# Reading a nanobody interface on a bacterial cupin

The target is a bacterial cupin type-2 domain-containing protein. The binding site centres on a serine- and glycine-containing loop that runs into a strand, together with a neighbouring loop rich in small residues. Both offer backbone for hydrogen bonding and surface for side chains to lie against.

Target sequence: MHYQHLAMFGAVALMAASALAQSSGLTRTLVGRADVSVPGREAVVARVEVAPGAYAGRHTHPGDEISYVMEGEAQLLIDGQSPRTVKAGESFVVPAGVVHDAHNSGSTATRVLGVYVVEKGKPLASPAP

The binder is a 122-residue nanobody (VHH), with starting sequence: QVQLQESGGGLVQAGGSLRLSCAASGTTISRNLVGWYRQAPGKEREFVATIDPDGRTAYADSVKGRFTISRDNAKNTVYLQMNSLKPEDTAVYYCAVWVPSPDDPFSTEKYWGQGTQVTVSS

Folding the sequences together gives this model.
Amino acid sequence: MHYQHLAMFGAVALMAASALAQSSGLTRTLVGRADVSVPGREAVVARVEVAPGAYAGRHTHPGDEISYVMEGEAQLLIDGQSPRTVKAGESFVVPAGVVHDAHNSGSTATRVLGVYVVEKGKPLASPAP
Amino acid sequence: QVQLQESGGGLVQAGGSLRLSCAASGTTISRNLVGWYRQAPGKEREFVATIDPDGRTAYADSVKGRFTISRDNAKNTVYLQMNSLKPEDTAVYYCAVWVPSPDDPFSTEKYWGQGTQVTVSS
Repeated sequence: MHYQHLAMFGAVALMAASALAQSSGLTRTLVGRADVSVPGREAVVARVEVAPGAYAGRHTHPGDEISYVMEGEAQLLIDGQSPRTVKAGESFVVPAGVVHDAHNSGSTATRVLGVYVVEKGKPLASPAP
Repeated sequence: QVQLQESGGGLVQAGGSLRLSCAASGTTISRNLVGWYRQAPGKEREFVATIDPDGRTAYADSVKGRFTISRDNAKNTVYLQMNSLKPEDTAVYYCAVWVPSPDDPFSTEKYWGQGTQVTVSS
């Protein structure tokens, strides 16, 4: 499939879907970016804060997410799996392309160190229905 | 730019009620997480309530059942209805909004109002 066809139709569809479905109290602060030994991929490292009551929003990454919960807890909602609570001191992995969400049902911020090993040149996150 | 203006604070006796308002400009609150925090003298700012674009709400345990967050999208305004007030609710109340950064696709920015004082006398 050619990028040109996908980009043209994908841009219109993504704009319509993401304008209404994506909202969050999620803050990502980039703290590192580096090449990895897999050609065409890079590591993106971010501090992620999820406000009390917030949902991250259903989305995917163009590569694996390897994350560590620094503070608080979240309900991790990975399609095809039962909901899981992840707490400070625990890690989790979301495989490339798998739709997921996270919810902070607590009264304090949840803070996560997110490591994304993703394709260069693609958005770090893409909204999903 | 994004500006938040709180109003509705004041002095009230214990058991009383107040309604706080937060008028927003420079962003559309119907598309953002918005919320209320408070800060008592000598304490850290603490979470009170949030409401998201889908209308889902969250509350601190200390205010559940007494406080209600709501919004009026036509007025671009968020409210905090505070009932059964206690002296422990005395604080400066701040509204906050999380807005996607126009210059950084990996981040949202949190904006605060100037705050409104609520004082609950016993």

Every structure and binding outcome here comes from computation, and nothing was measured. Residues are numbered sequentially along each chain, not by an antibody scheme. Edits always refer to the binder, and each variant is built from the working design, the best one so far.

In the starting model, the binder's CDR3 loop meets the target's strands: S107 hydrogen-bonds to the backbone of target R28, T108 bonds to target T27 and the L26 backbone, and K110 forms a salt bridge with target E49. Binder W98 covers target G25 and A51, and CDR1's L33 also meets that glycine. In CDR2, T50 bonds to the backbone of target P52, while P53 and R56 rest on target S23 and Y55, respectively. Framework F47 lies against the target's P52 and its own S107.

## Light contacts and loop packing

Against the working design, the R31Y+F106E variant loses heavily on predicted affinity. Binder R31 only grazes target S23, as F106 does target R28, yet the variant cannot be placed reliably on the target. Glutamate near arginine might look attractive, but there is no evidence of a salt bridge, and such light contacts do not explain the loss.

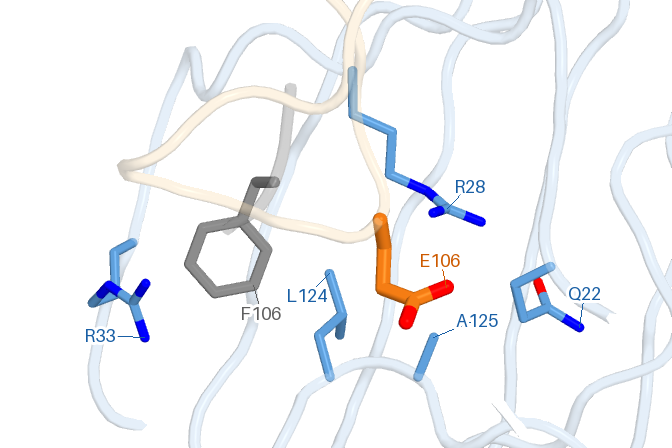
F106E is overlaid on the earlier pose near target R28, L124 and A125, with the old side chain gray, the new one orange and target residues blue. Throughout, dashed lines are the polar contacts of just the one model drawn; the text goes by what most predictions agree on, which may be fewer bonds.

L33W+F106G is predicted to be a far worse binder. Binder L33 originally sits against target G25, and the variant has no dependable pose. Tryptophan may crowd that spot, or glycine may loosen CDR3.

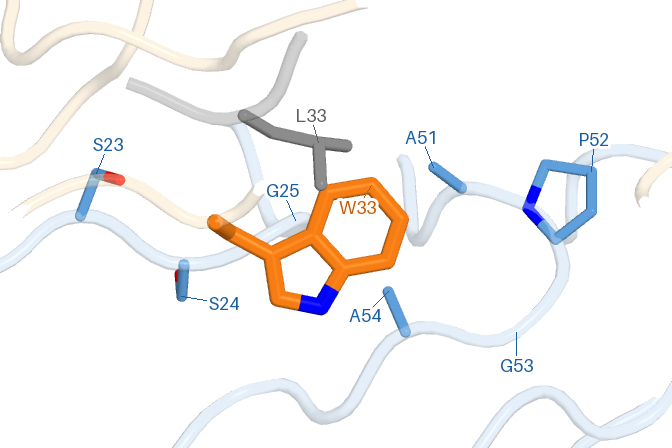
L33W is shown with target S23 to G25 and A51 to A54.

The P53T+R56I variant is expected to bind the target less well. Binder T53 keeps proline's contact with target S23, but I56 loses arginine's hold on target Y55. Arginine's long, flat-ended side chain can lie along an aromatic ring, which the shorter isoleucine may not reach.

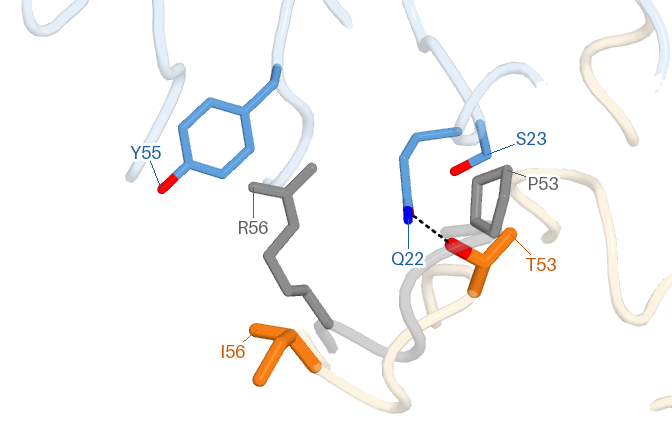
P53T+R56I is shown beside target Q22, S23 and Y55.

Against the working design, R31I+D52F falls far behind in modelled affinity. Binder R31 and D52 only brush target S23 and Y55, respectively, and replacing both charges with hydrophobic groups leaves no trustworthy pose. The contacts do not reveal why.

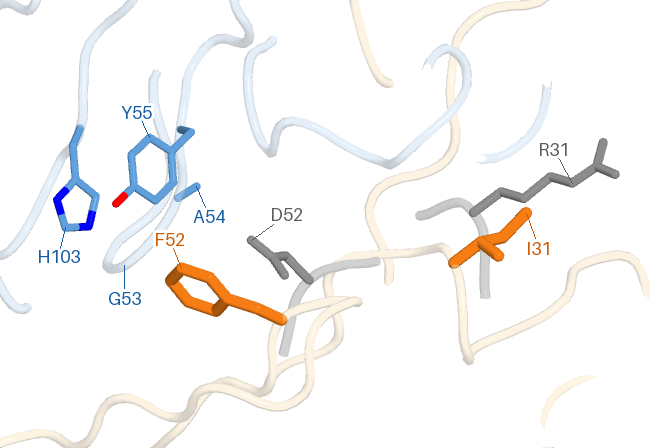
R31I+D52F is shown with target G53, A54, Y55 and H103.

## CDR3 along the target strand, and its neighbours

The prediction for P53Q+S107A is a much worse binder. Alanine lacks the hydroxyl that bonds to the backbone of target R28, and glutamine replaces a rigid proline resting on target S23. With no reliable placement to inspect, either edit could be responsible.

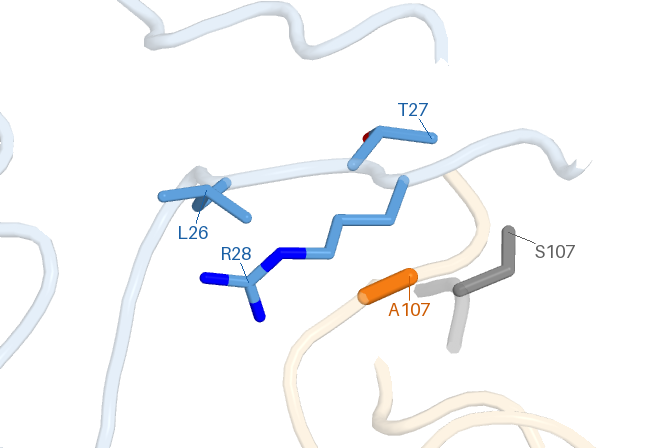
S107A is overlaid on the earlier pose beside target L26, T27 and R28.

The W98I+S107E variant binds worse in the model. Binder I98 touches target L26 instead of G25 and A51, and E107 trades the R28 backbone bond for contact with target L30. The pose shifts, bringing binder A58 onto target G53 and binder F106 onto target R28 and L30. These new contacts apparently cannot replace the broad tryptophan ring and the serine's bond.

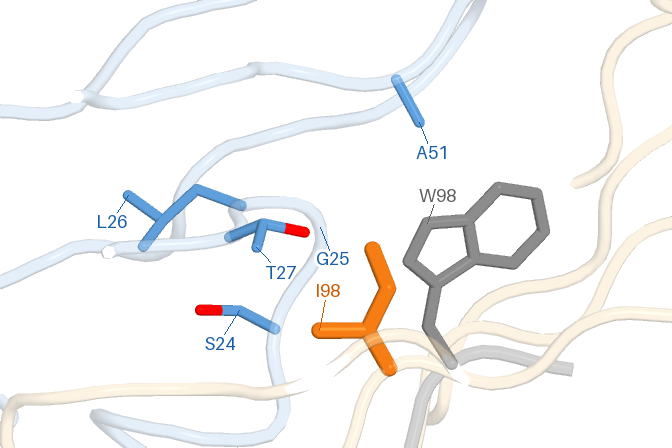
W98I is shown with target S24 to T27 and A51.

Compared with the working design, L33I+T108G loses by a wide margin on computed affinity. Glycine removes the side chain that bonds to target L26 and T27, while isoleucine changes the shape presented to target G25. No convincing pose emerges, perhaps because CDR3 is less firmly tied to the strand.

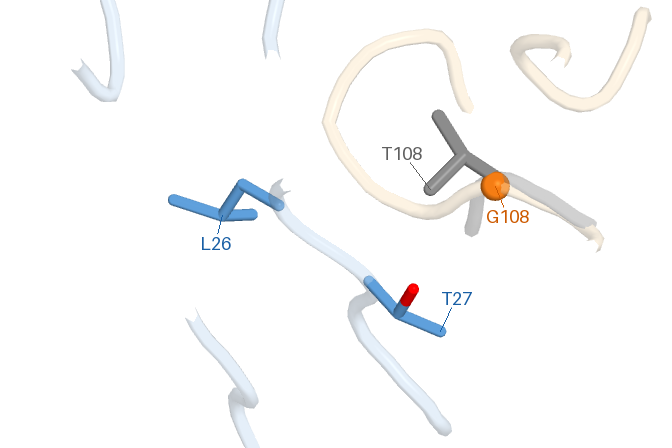
T108G is overlaid on the earlier pose next to target L26 and T27.

D52P+T108P is modelled as a far poorer binder. Its position on the target is uncertain. Proline has neither a hydroxyl nor a backbone NH, so it plausibly disrupts bonding to target L26 and T27. The other proline, replacing a faint contact with target Y55, could distort CDR2.

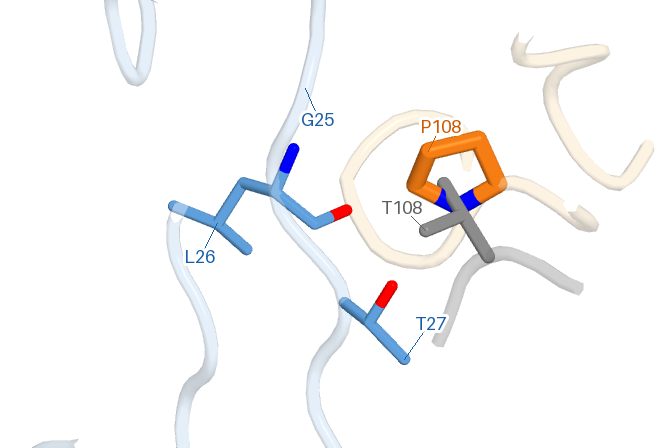
T108P is shown beside target G25, L26 and T27.

The D52L+S107A variant is predicted to bind more weakly. Binder L52 now leans on target Y55, and A107 on target T27 and R28, but the R28 backbone bond is gone and binder P53 leaves target S23. The added packing seems not to repay those losses.

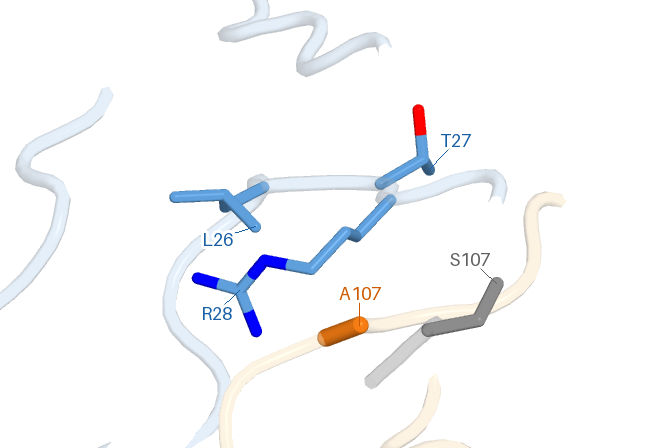
S107A is shown against target L26, T27 and R28.

Against the working design, R31Y+S107G loses badly on predicted affinity. Glycine gives up serine's bond to target R28 and may make CDR3 more mobile, while tyrosine replaces a slight contact with target S23. The model settles on no clear pose, and the starting sequence remains the working design.

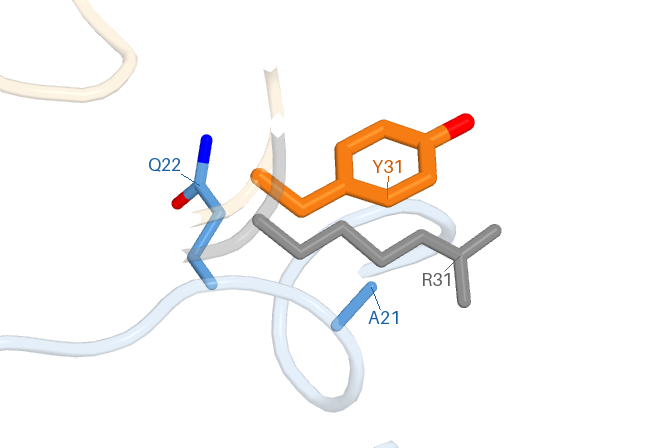
R31Y is shown near target A21 and Q22.

## The target's P52 loop and L26 strand

T50I+D54R is predicted to be a better binder and becomes the working design. Binder I50 exchanges threonine's bond to the target P52 backbone for packing on target G53 and A54, small residues that an aliphatic group can approach closely. Binder R54 just reaches target Q22, where D54 had no lasting contact, and binder P53 leaves target S23. The new packing may explain the gain, though neither edit is tested alone.

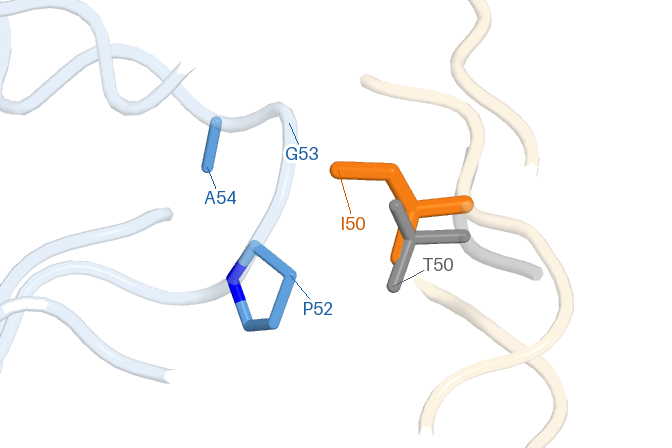
T50I is shown with target P52, G53 and A54.

The S107Y+T108S variant is expected to bind better, and both edits are carried forward. Binder Y107 gives up the R28 backbone bond but spreads across target L26, R28 and A125. Binder S108 loses threonine's bonds to target T27 and its side-chain bond to L26, but keeps a backbone-to-backbone bond with L26 and adds a bond to the target S24 backbone. Binder P53 also meets target Q22. The serine bond at 107 thus appears replaceable, perhaps when a large ring supplies enough packing.

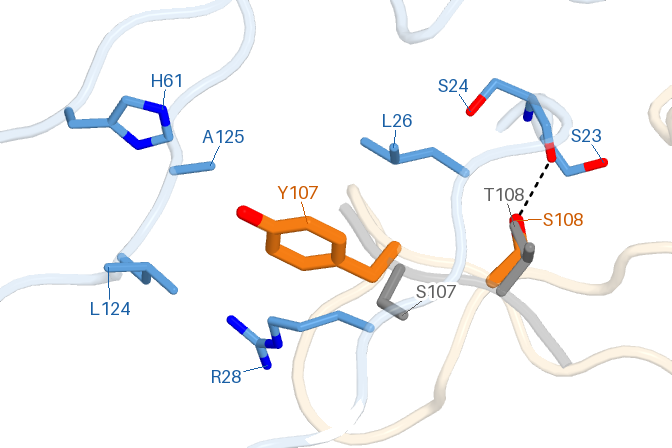
S107Y+T108S is shown among target S24, L26, R28 and A125.

## CDR1 and the target's S23 loop

Against the working design, T28I+L33F loses on computed affinity. Binder I28 skims target A19, where threonine made no steady contact. Binder F33 keeps the backbone bond to target S23 and extends leucine's packing on S24 to target S23, G25 and A54. Although binder S108 gains a bond to target S24, binder I50 loses target G53 and A54, and Y107 loses target A125. The ring may be gaining contact at its neighbours' expense.

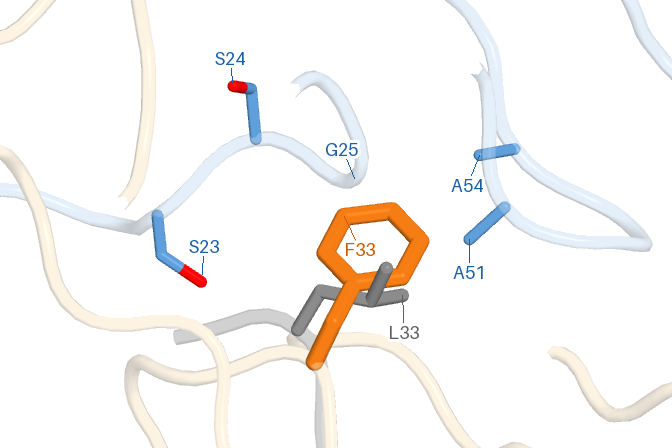
L33F is shown with target S23, S24, G25, A51 and A54.

R31Y+P53M is modelled as a worse binder. In the working design, binder R31 now lies along target L20 and Q22 and bonds to the L20 backbone. Tyrosine retains only the backbone-to-backbone bond with target S23. Binder M53 preserves the contact with target Q22, but L33 slips off target S24. Losing arginine's reach and bonding is a plausible cause.

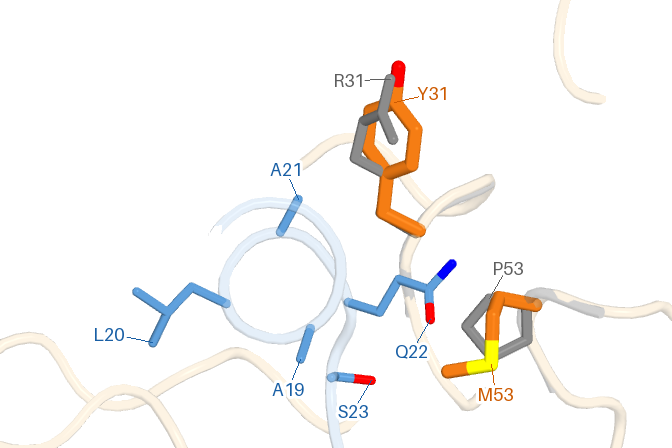
R31Y+P53M is shown along target A19 to S23.

The L33F+I50T variant is predicted to bind better and becomes the working design. Binder F33 keeps its backbone bond to target S23 and covers target S24, G25, A51, G53 and A54. The restored T50 relinquishes G53 and A54 and bonds to the target P52 backbone again. Binder Y107 gains target V48, while F106 loses target L26 and G57, and S108 loses its bond to the target S24 backbone. One inference is that F33 and I50 compete for the same patch, whereas F33 and T50 fit together. The earlier F33 variant also carried T28I, so this is not proven.

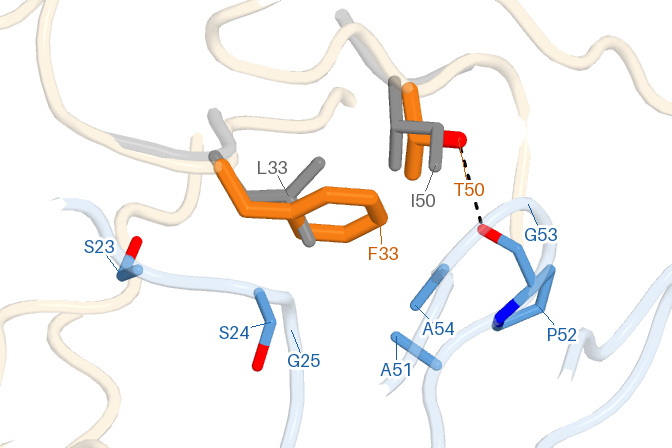
L33F+I50T is shown with target S23 to G25 and A51 to A54.

## The interface as a whole

The best design overall carries L33F+D54R+S107Y+T108S and is predicted to bind far better than the start, with a confidently modelled interface.

Final sequence: QVQLQESGGGLVQAGGSLRLSCAASGTTISRNFVGWYRQAPGKEREFVATIDPRGRTAYADSVKGRFTISRDNAKNTVYLQMNSLKPEDTAVYYCAVWVPSPDDPFYSEKYWGQGTQVTVSS

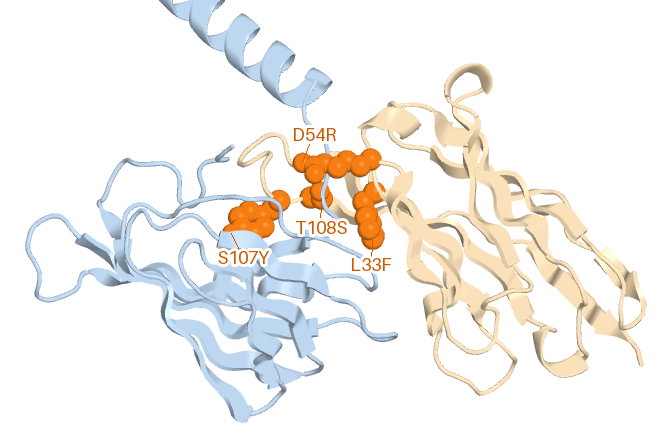
The final complex is shown with the target pale blue, the binder pale orange and the side chains that differ from the start as orange spheres.

Because edits always come in pairs, preferences at single positions are inferences. The predictions favor aromatic rings over the target's small loop residues: binder F33 and W98 around target G25 and A51, with a small, hydrogen-bonding T50 accompanying F33. Along the strand, they favor an aromatic at binder 107 against target L26, R28 and V48, and serine or threonine at 108, whose backbone pairs with target L26.

Around this centre, the favored design keeps long arginines at binder 31 and 56, the first against target L20 and Q22 and the second against Y55. Binder D104 and K110 form salt bridges with target R28 and E49, respectively. Binder F47 covers target P52, P100 meets target A21 and S23, and F106 rests on target H59 and A125.

The predictions argue against glycine at binder 106 to 108, proline at 108, shrinking W98, replacing R31, D52 or R56, and combining bulky residues at 33 and 50. They favor giving up a hydrogen bond only where the replacement packs well alongside its neighbours.